Designing a minibinder for a DRBM domain-containing protein

This site asks one small binder to complement several kinds of chemistry. The target, a DRBM domain-containing protein from Exidia glandulosa HHB12029, presents amides and small hydrophobic groups on its helices, a tyrosine on a strand, an aspartate in a loop and several basic side chains. Polar groups give up water when they are covered, so a binder has to offer them partners while also fitting the nonpolar patches between them.

Target sequence: MATLTTSGTDNVGCVQRLNNYYQDKRIDVTKIKYVVTSNANDSAHTATLTLENYNPVKTYTGNGASKRAAREEAAKKALTALGVSTTST

Starting binder, 93 residues: SSELADELSNFLKNPLKYSEKDLEKLKNNIKAFFAQGYDKDERKENKETIDLIVEVMKKLGLDKEAKKGMKDPTKFSVKKFVKKANKLKKKLQ

Computed backbone of the complex, before any changes:
């Protein structure tokens, strides 16, 4: 029997950590919704994150030079609001 | 993401190394990948990961489920993923 070995979790992004939070709480991960809007030359992006399992729904925005960075910032704000530490390095 | 692609590649190479807990995590990471709402350009950028997801799902006999998730991420079903992965592991032992 062998277990999957990964070196460190210190670089796990906030999008993945939000997914992990939902999995640990046994909430459907498809309730986490991202919509990304980009400027004309794809140099700036805004991600709007909606947590649809809440009533009213919770919404967070993130900005970044890439779509991934925008989603990461939005997820970071969501984790902070949920009381989950986001300072892992 | 490249982390998921590596995880999928490792599973294809060595399914017997994946515990039930590892399989649950892989299942949920696939589900979460489809739930991120990638647009058409992002799907092109992530084609390698998508192809690996499809290959894993085909190996497990779940290619219809993979096709549904490609079309509509909220309809992606992984209910049978761990069961089918355990079945594959038994065949390989």
């Amino acid at each position: 029997m062998a277990t999957l070995t990964t070196s460190g979790t210190d670089n796990v992004g906030c999008v993945q950590r939000l997914n992990n939070y939902y999995q640990d709480k046994r909430i459907d991960v498809t309730k986490i919704k991202y919509v990304v809007t980009s400027n004309a030359n794809d140099s700036a992006h805004t991600a709007t994150l909606t947590l649809e399992n809440y009533n009213p729904v919770k919404t967070y925005t993130g900005n970044g030079a890439s779509k991934r960075a925008a989603r990461e910032e939005a997820a970071k704000k969501a984790l902070t609001a949920l009381g989950v530490s986001t300072t892992s390095t | 993401s490249s982390e998921l692609a590596d995880e999928l590649s490792n599973f294809l190479k060595n399914p017997l190394k994946y515990s039930e807990k590892d399989l649950e995590k892989l299942k949920n990471n696939i589900k979460a990948f489809f739930a991120q709402g990638y647009d058409k350009d992002e799907r092109k950028e992530n084609k390698e990961t998508i192809d690996l997801i499809v290959e894993v799902m085909k190996k497990l006999g779940l290619d219809k489920e993979a096709k549904k998730g490609m079309k509509d991420p909220t309809k992606f079903s992984v209910k049978k993923f761990v069961k089918k992965a355990n079945k594959l592991k038994k065949k390989l032992q």

All the structures and binding effects described here are computed, and none has been measured. In the starting model, binder helix 2 lies against the target, while the following loop and helix 3 meet target K67 and R71. Each step applies mutations chosen by a script to the baseline, meaning the best design so far.

1. Y38F/T74S. Binder Y38 rests against target R71, and binder T74, in another loop, grazes target K33. For this pair, the model expects binding to rise, and it becomes the baseline. The pose shifts, with F38 still against R71 and S74 lacking a steady partner. The tyrosine hydroxyl seems unnecessary for contact with the arginine, but neither mutation can be credited alone.

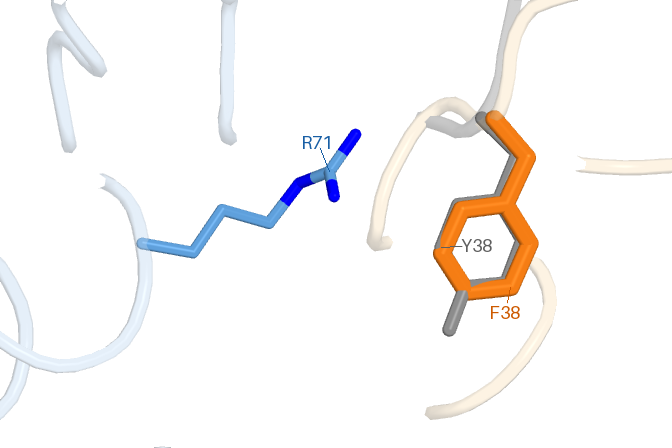
Binder Y38F beside target R71, with the old side chain gray, the new one orange and target residues blue. Dashes in these pictures mark polar contacts in a single prediction; a bond that most other predictions lack is treated as absent in the text.

2. A32R. Binder A32, on helix 2, sits against target N19 and V29. The mutation is expected to weaken the complex greatly, so the baseline stays. The model cannot place this variant with confidence. Most likely, a space that suits a methyl group has no room for a long, charged side chain.

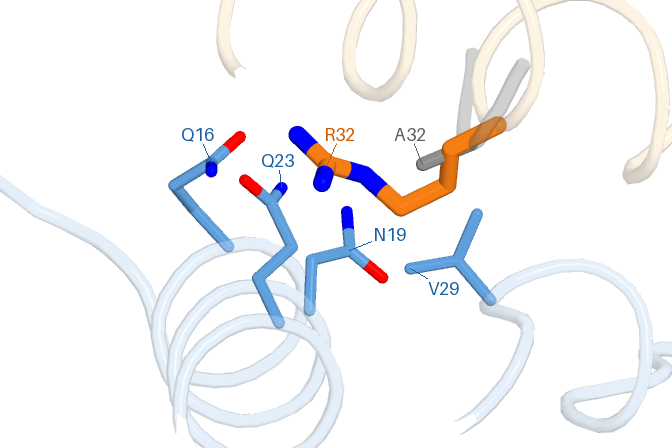
Binder A32R laid onto the earlier pose, near target Q16, N19, Q23 and V29.

3. D39E. Binder loop residue D39 forms a salt bridge with target K67. With D39E, the binder is predicted to grip the target worse, and D39 stays. E39 touches K67 without bridging to it, binder D41 takes over the bridge, and in the shifted pose binder F38 leaves target R71. The charge is unchanged, so the extra methylene probably upsets the loop's fit.

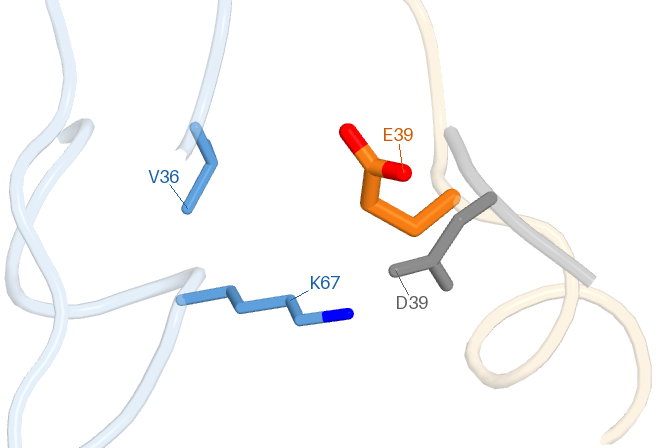
Binder D39E with target V36 and K67.

4. N29Q/Q36L. On binder helix 2, N29 hydrogen-bonds to target Q16 and Q23, while Q36 lies against target V15 and Y34 and makes a backbone hydrogen bond to R71. This variant's interface is predicted to bind far worse, and it is dropped. Q29 has no stable contact, and L36 keeps Y34 and the backbone bond but loses V15. Either a misplaced amide or leucine's shorter, branched shape could be responsible.

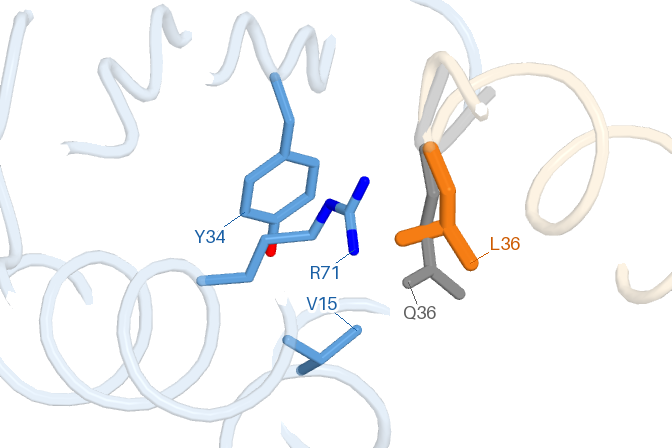
Binder Q36L with target V15, Y34 and R71.

5. Q36G. Here binder Q36, which spans target V15, Y34 and R71, changes alone. The model expects binding to fall steeply, and the baseline stands. No reliable pose emerges. Glycine removes the side chain's contact surface and also tends to destabilize helices, and both effects may contribute.

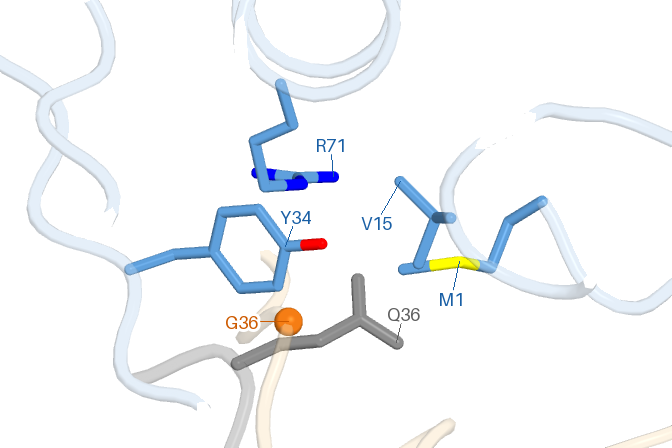
Binder Q36G with target M1, V15, Y34 and R71.

6. E3L/K25H. Binder E3, on helix 1, only skims target N11, V12 and Q16, and binder K25, on helix 2, brushes target Q23. The pair is expected to weaken the complex severely and is discarded. The model no longer settles on a binding position. Such faint original contacts do not explain so large a loss, and the two effects cannot be separated.

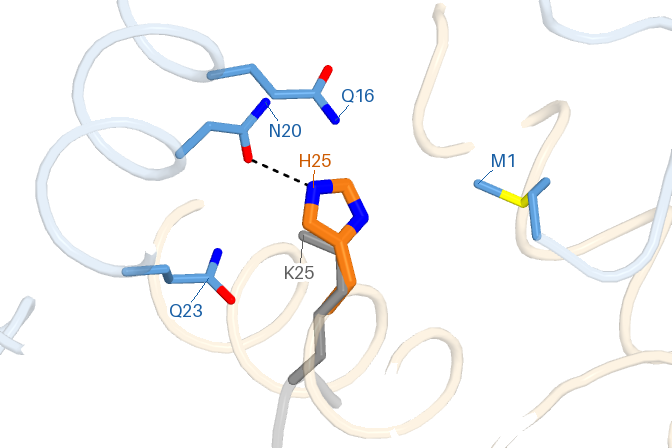
Binder K25H with target M1, Q16, N20 and Q23.

7. K27I. Binder K27 is on helix 2 but has no consistent contact with the target. With K27I, the binder is predicted to grip far better, and this becomes the baseline. I27 has no steady target contact either, yet binder N29 gains a hydrogen bond to target N19, and binder P73 settles against target T30. The effect looks indirect: isoleucine may improve the binder's internal packing and so help position the helix.

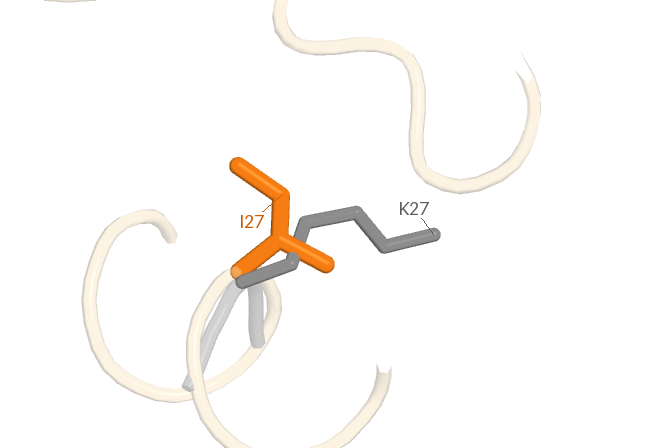
Binder K27I, with no target residue close enough to be drawn.

8. A35S. Binder A35, on helix 2, lightly touches target V29, T30, I32, K33 and Y34. The variant's interface is predicted to bind about the same, so A35 is retained. Serine makes the same glancing contacts, suggesting that a small hydroxyl fits here but finds nothing useful to do.

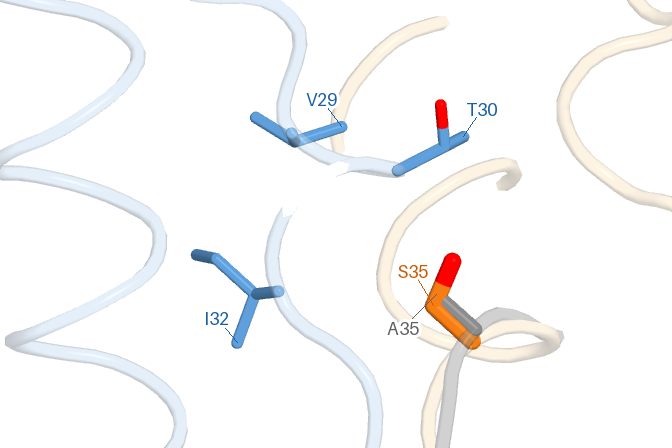
Binder A35S with target V29, T30 and I32.

9. K31H/A35F. Binder K31, on helix 2, forms a salt bridge with target D28 and lies along target V29 and T30, which binder A35 also borders. For this pair, the model expects binding to fall sharply, and neither is kept. H31 loses steady contact, and F35 now occupies V29 and T30. Binder A32, Q36 and P73 lose their respective contacts with target V29, Y34 and T30. The bulky ring may wedge the surfaces apart, though losing the lysine could also matter.

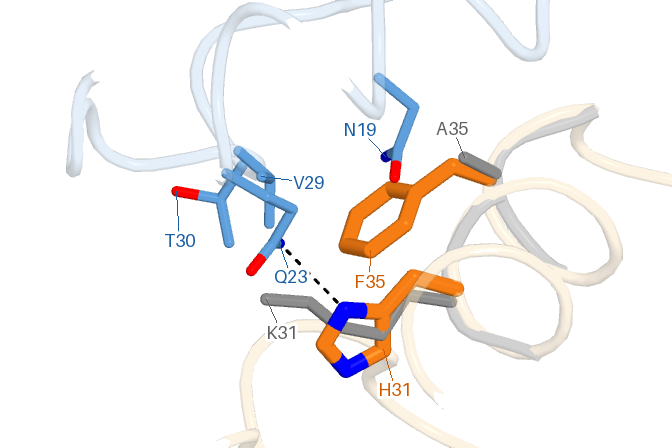
Binder K31H/A35F near target N19, Q23, V29 and T30, with the old binder laid onto the new pose.

10. E3Q/K31M. Binder E3 has no steady partner in this baseline, while binder K31 engages target D28, V29 and T30. These mutations are expected to leave the complex about as strong, and the baseline is unchanged. Q3 remains free, and M31 keeps V29 and T30 without the salt bridge. Unless E3Q masks a loss, lysine's long hydrocarbon stem probably matters more here than its charge.

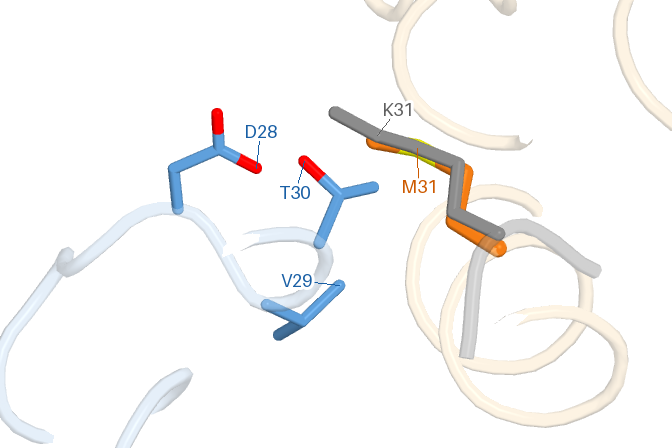
Binder K31M with target D28, V29 and T30.

11. F38L/E42D. Binder F38 leans on target R71, and binder E42, on helix 3, forms a salt bridge with that arginine while touching target K67. With both mutations, the predicted grip is worse, and they are set aside. L38 hardly reaches R71. D42 keeps the bridge but loses K67 and sits close to the like charge of binder D41. Reduced contact and repulsion within the binder are both plausible costs.

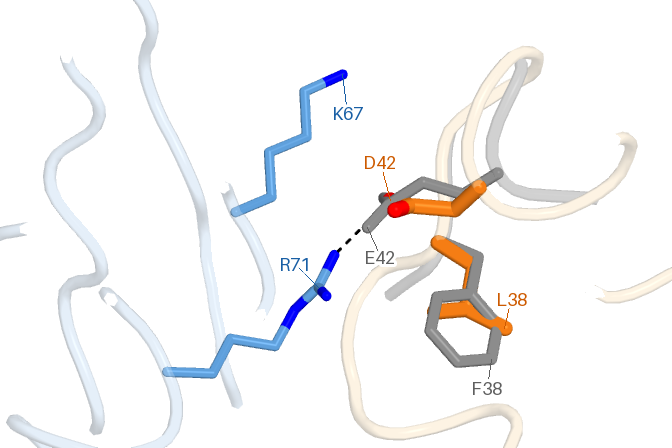
Binder F38L/E42D with target K67 and R71.

12. E42S. Binder E42, the acid touching both target K67 and R71, now changes alone. The modelled interface binds far worse, so E42 stays. S42 holds neither partner and the pose shifts. Binder D41 bridges to target R71, binder A35 meets target T30, and binder Q36 trades target V15 for a hydrogen bond to N19, which binder N29 and A32 both lose. Glutamate appears to anchor the alignment of the wider interface.

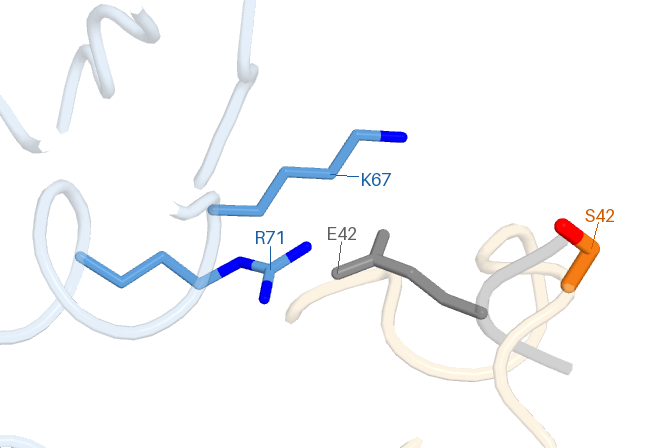
Binder E42S with target K67 and R71.

13. F38K. The ring of binder F38 lies against target R71. For F38K, the model expects binding to fall, and F38 is retained. Lysine puts a positive charge next to the arginine, probably exchanging a favorable aromatic contact for repulsion.

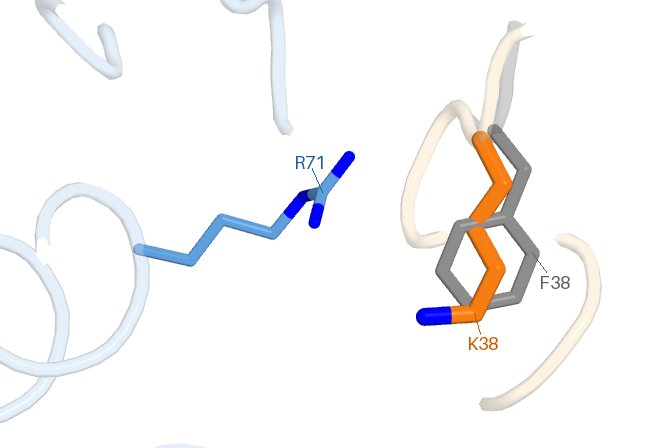
Binder F38K with target R71.

14. E3S/D51A. Neither binder E3 nor binder D51, on helix 3, touches the target consistently. The pair is expected to leave binding essentially unchanged and is not adopted. In a shifted pose, S3 touches target L4 and hydrogen-bonds to its backbone, and binder E24 forms a salt bridge with target R26. Binder N29 loses its bond to target N19. The peripheral gains may be worth little, or may just offset that loss.

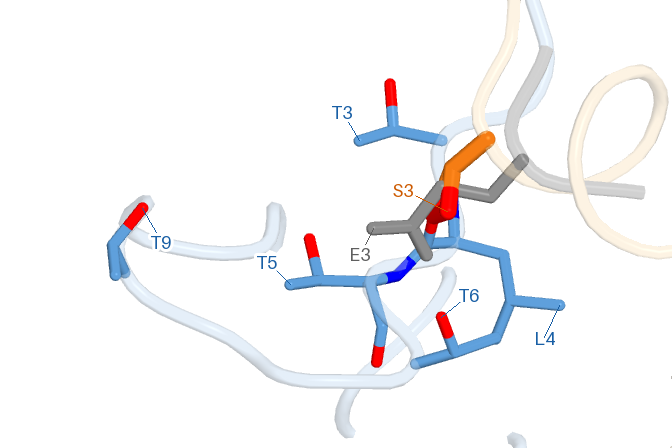
Binder E3S with target T3, L4, T5, T6 and T9.

15. E42N. This replaces binder E42, the partner of target K67 and R71, with a shorter, neutral amide. The binder is predicted to grip far worse, and the baseline stays. N42 has no lasting contact and the pose moves. As with serine, binder N29 and A32 lose target N19, binder Q36 swaps target V15 for N19, and binder A35 meets target T30. Binder F38 also reaches target V15. The repeated pattern suggests that polarity alone cannot replace glutamate's charge and reach.

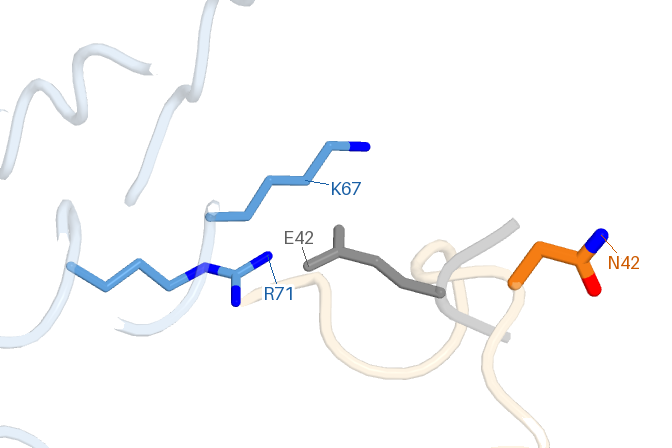
Binder E42N with target K67 and R71.

16. Q36L/E42D. Binder Q36 contacts target V15, Y34 and R71, and binder E42 contacts target K67 and R71. This variant's computed interface binds far worse, and it is dropped. L36 touches Y34 and R71 and keeps the backbone bond, but misses V15. D42 retains the salt bridge, loses K67 and again lies near binder D41. Shorter reach may hurt at both positions, although neither mutation is tested alone.

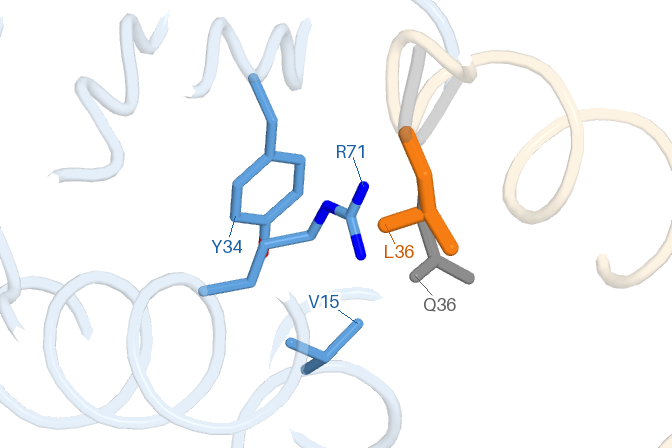
Binder Q36L with target V15, Y34 and R71.

17. P73H/S74D. Binder loop residue P73 rests on target T30, which binder S74 just brushes. The model expects a large fall in binding, so the loop stays as it is. H73 touches target T30 and K33, D74 forms a salt bridge with K33, and binder N28 gains target V29. However, binder A32 loses V29 and binder Q36 loses target Y34. The new loop contacts may unseat helix 2, or the loop may need proline's rigidity.

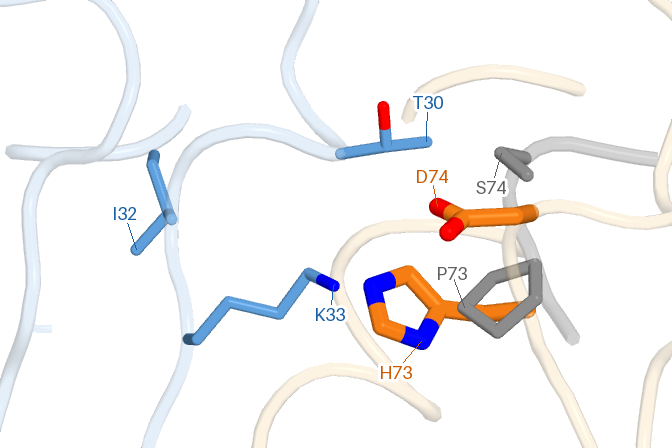
Binder P73H/S74D with target T30, I32 and K33.

18. Q36E. Binder Q36 lies across target V15 and Y34, with its backbone bond to R71. The mutation is expected to leave the complex about as strong, and Q36 stays. E36 preserves those contacts, adds contact with R71 and forms a salt bridge with target R68, while binder N29 loses its bond to target N19. Set beside the glycine and leucine variants, this suggests that the length and shape shared by glutamine and glutamate count for more than charge.

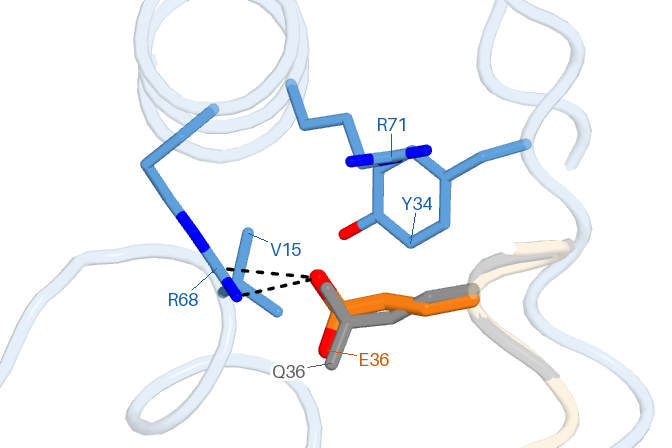
Binder Q36E with target V15, Y34, R68 and R71.

The best design overall is the one from step 7, carrying K27I/Y38F/T74S. It is predicted to bind far better than the starting binder, and its interface is modelled with confidence.

Final sequence: SSELADELSNFLKNPLKYSEKDLEKLINNIKAFFAQGFDKDERKENKETIDLIVEVMKKLGLDKEAKKGMKDPSKFSVKKFVKKANKLKKKLQ

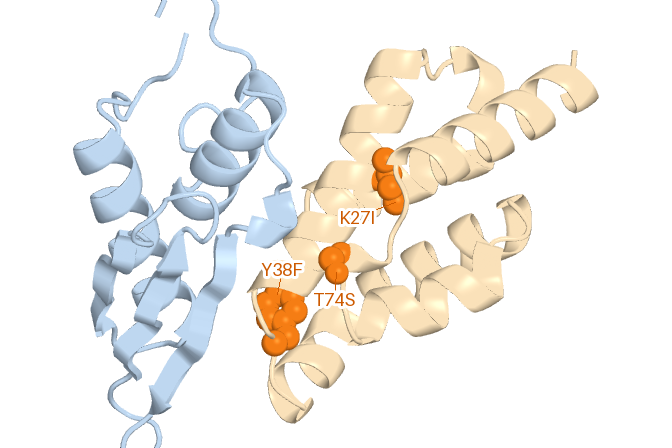
The final complex, with the target pale blue, the binder pale orange and the side chains that differ from the start as orange spheres.

The predictions favor a binder whose helix 2 sits close against the target. On that helix, N28 touches target Q23, and N29 offers a short amide to target Q16, N19 and Q23. Binder position 31 suits a long, flexible chain, lysine or apparently methionine, over target V29 and T30. Binder positions 32 and 35 favor small residues, and 36 favors glutamine or glutamate reaching target V15 and Y34. Isoleucine at binder position 27 is strongly preferred to lysine despite making no steady target contact.

Around target K67 and R71, the predictions favor an aromatic ring at binder position 38, aspartate at 39 and especially glutamate at 42. Elsewhere, the preferred design keeps binder P73 against target T30. The changes to avoid, on these predictions, are bulk where helix 2 approaches closely, glycine at binder position 36, a positive charge beside target R71 and a short neutral residue at binder position 42. Extra salt bridges bring no predicted gain in the variants where helix 2 gives up existing contacts.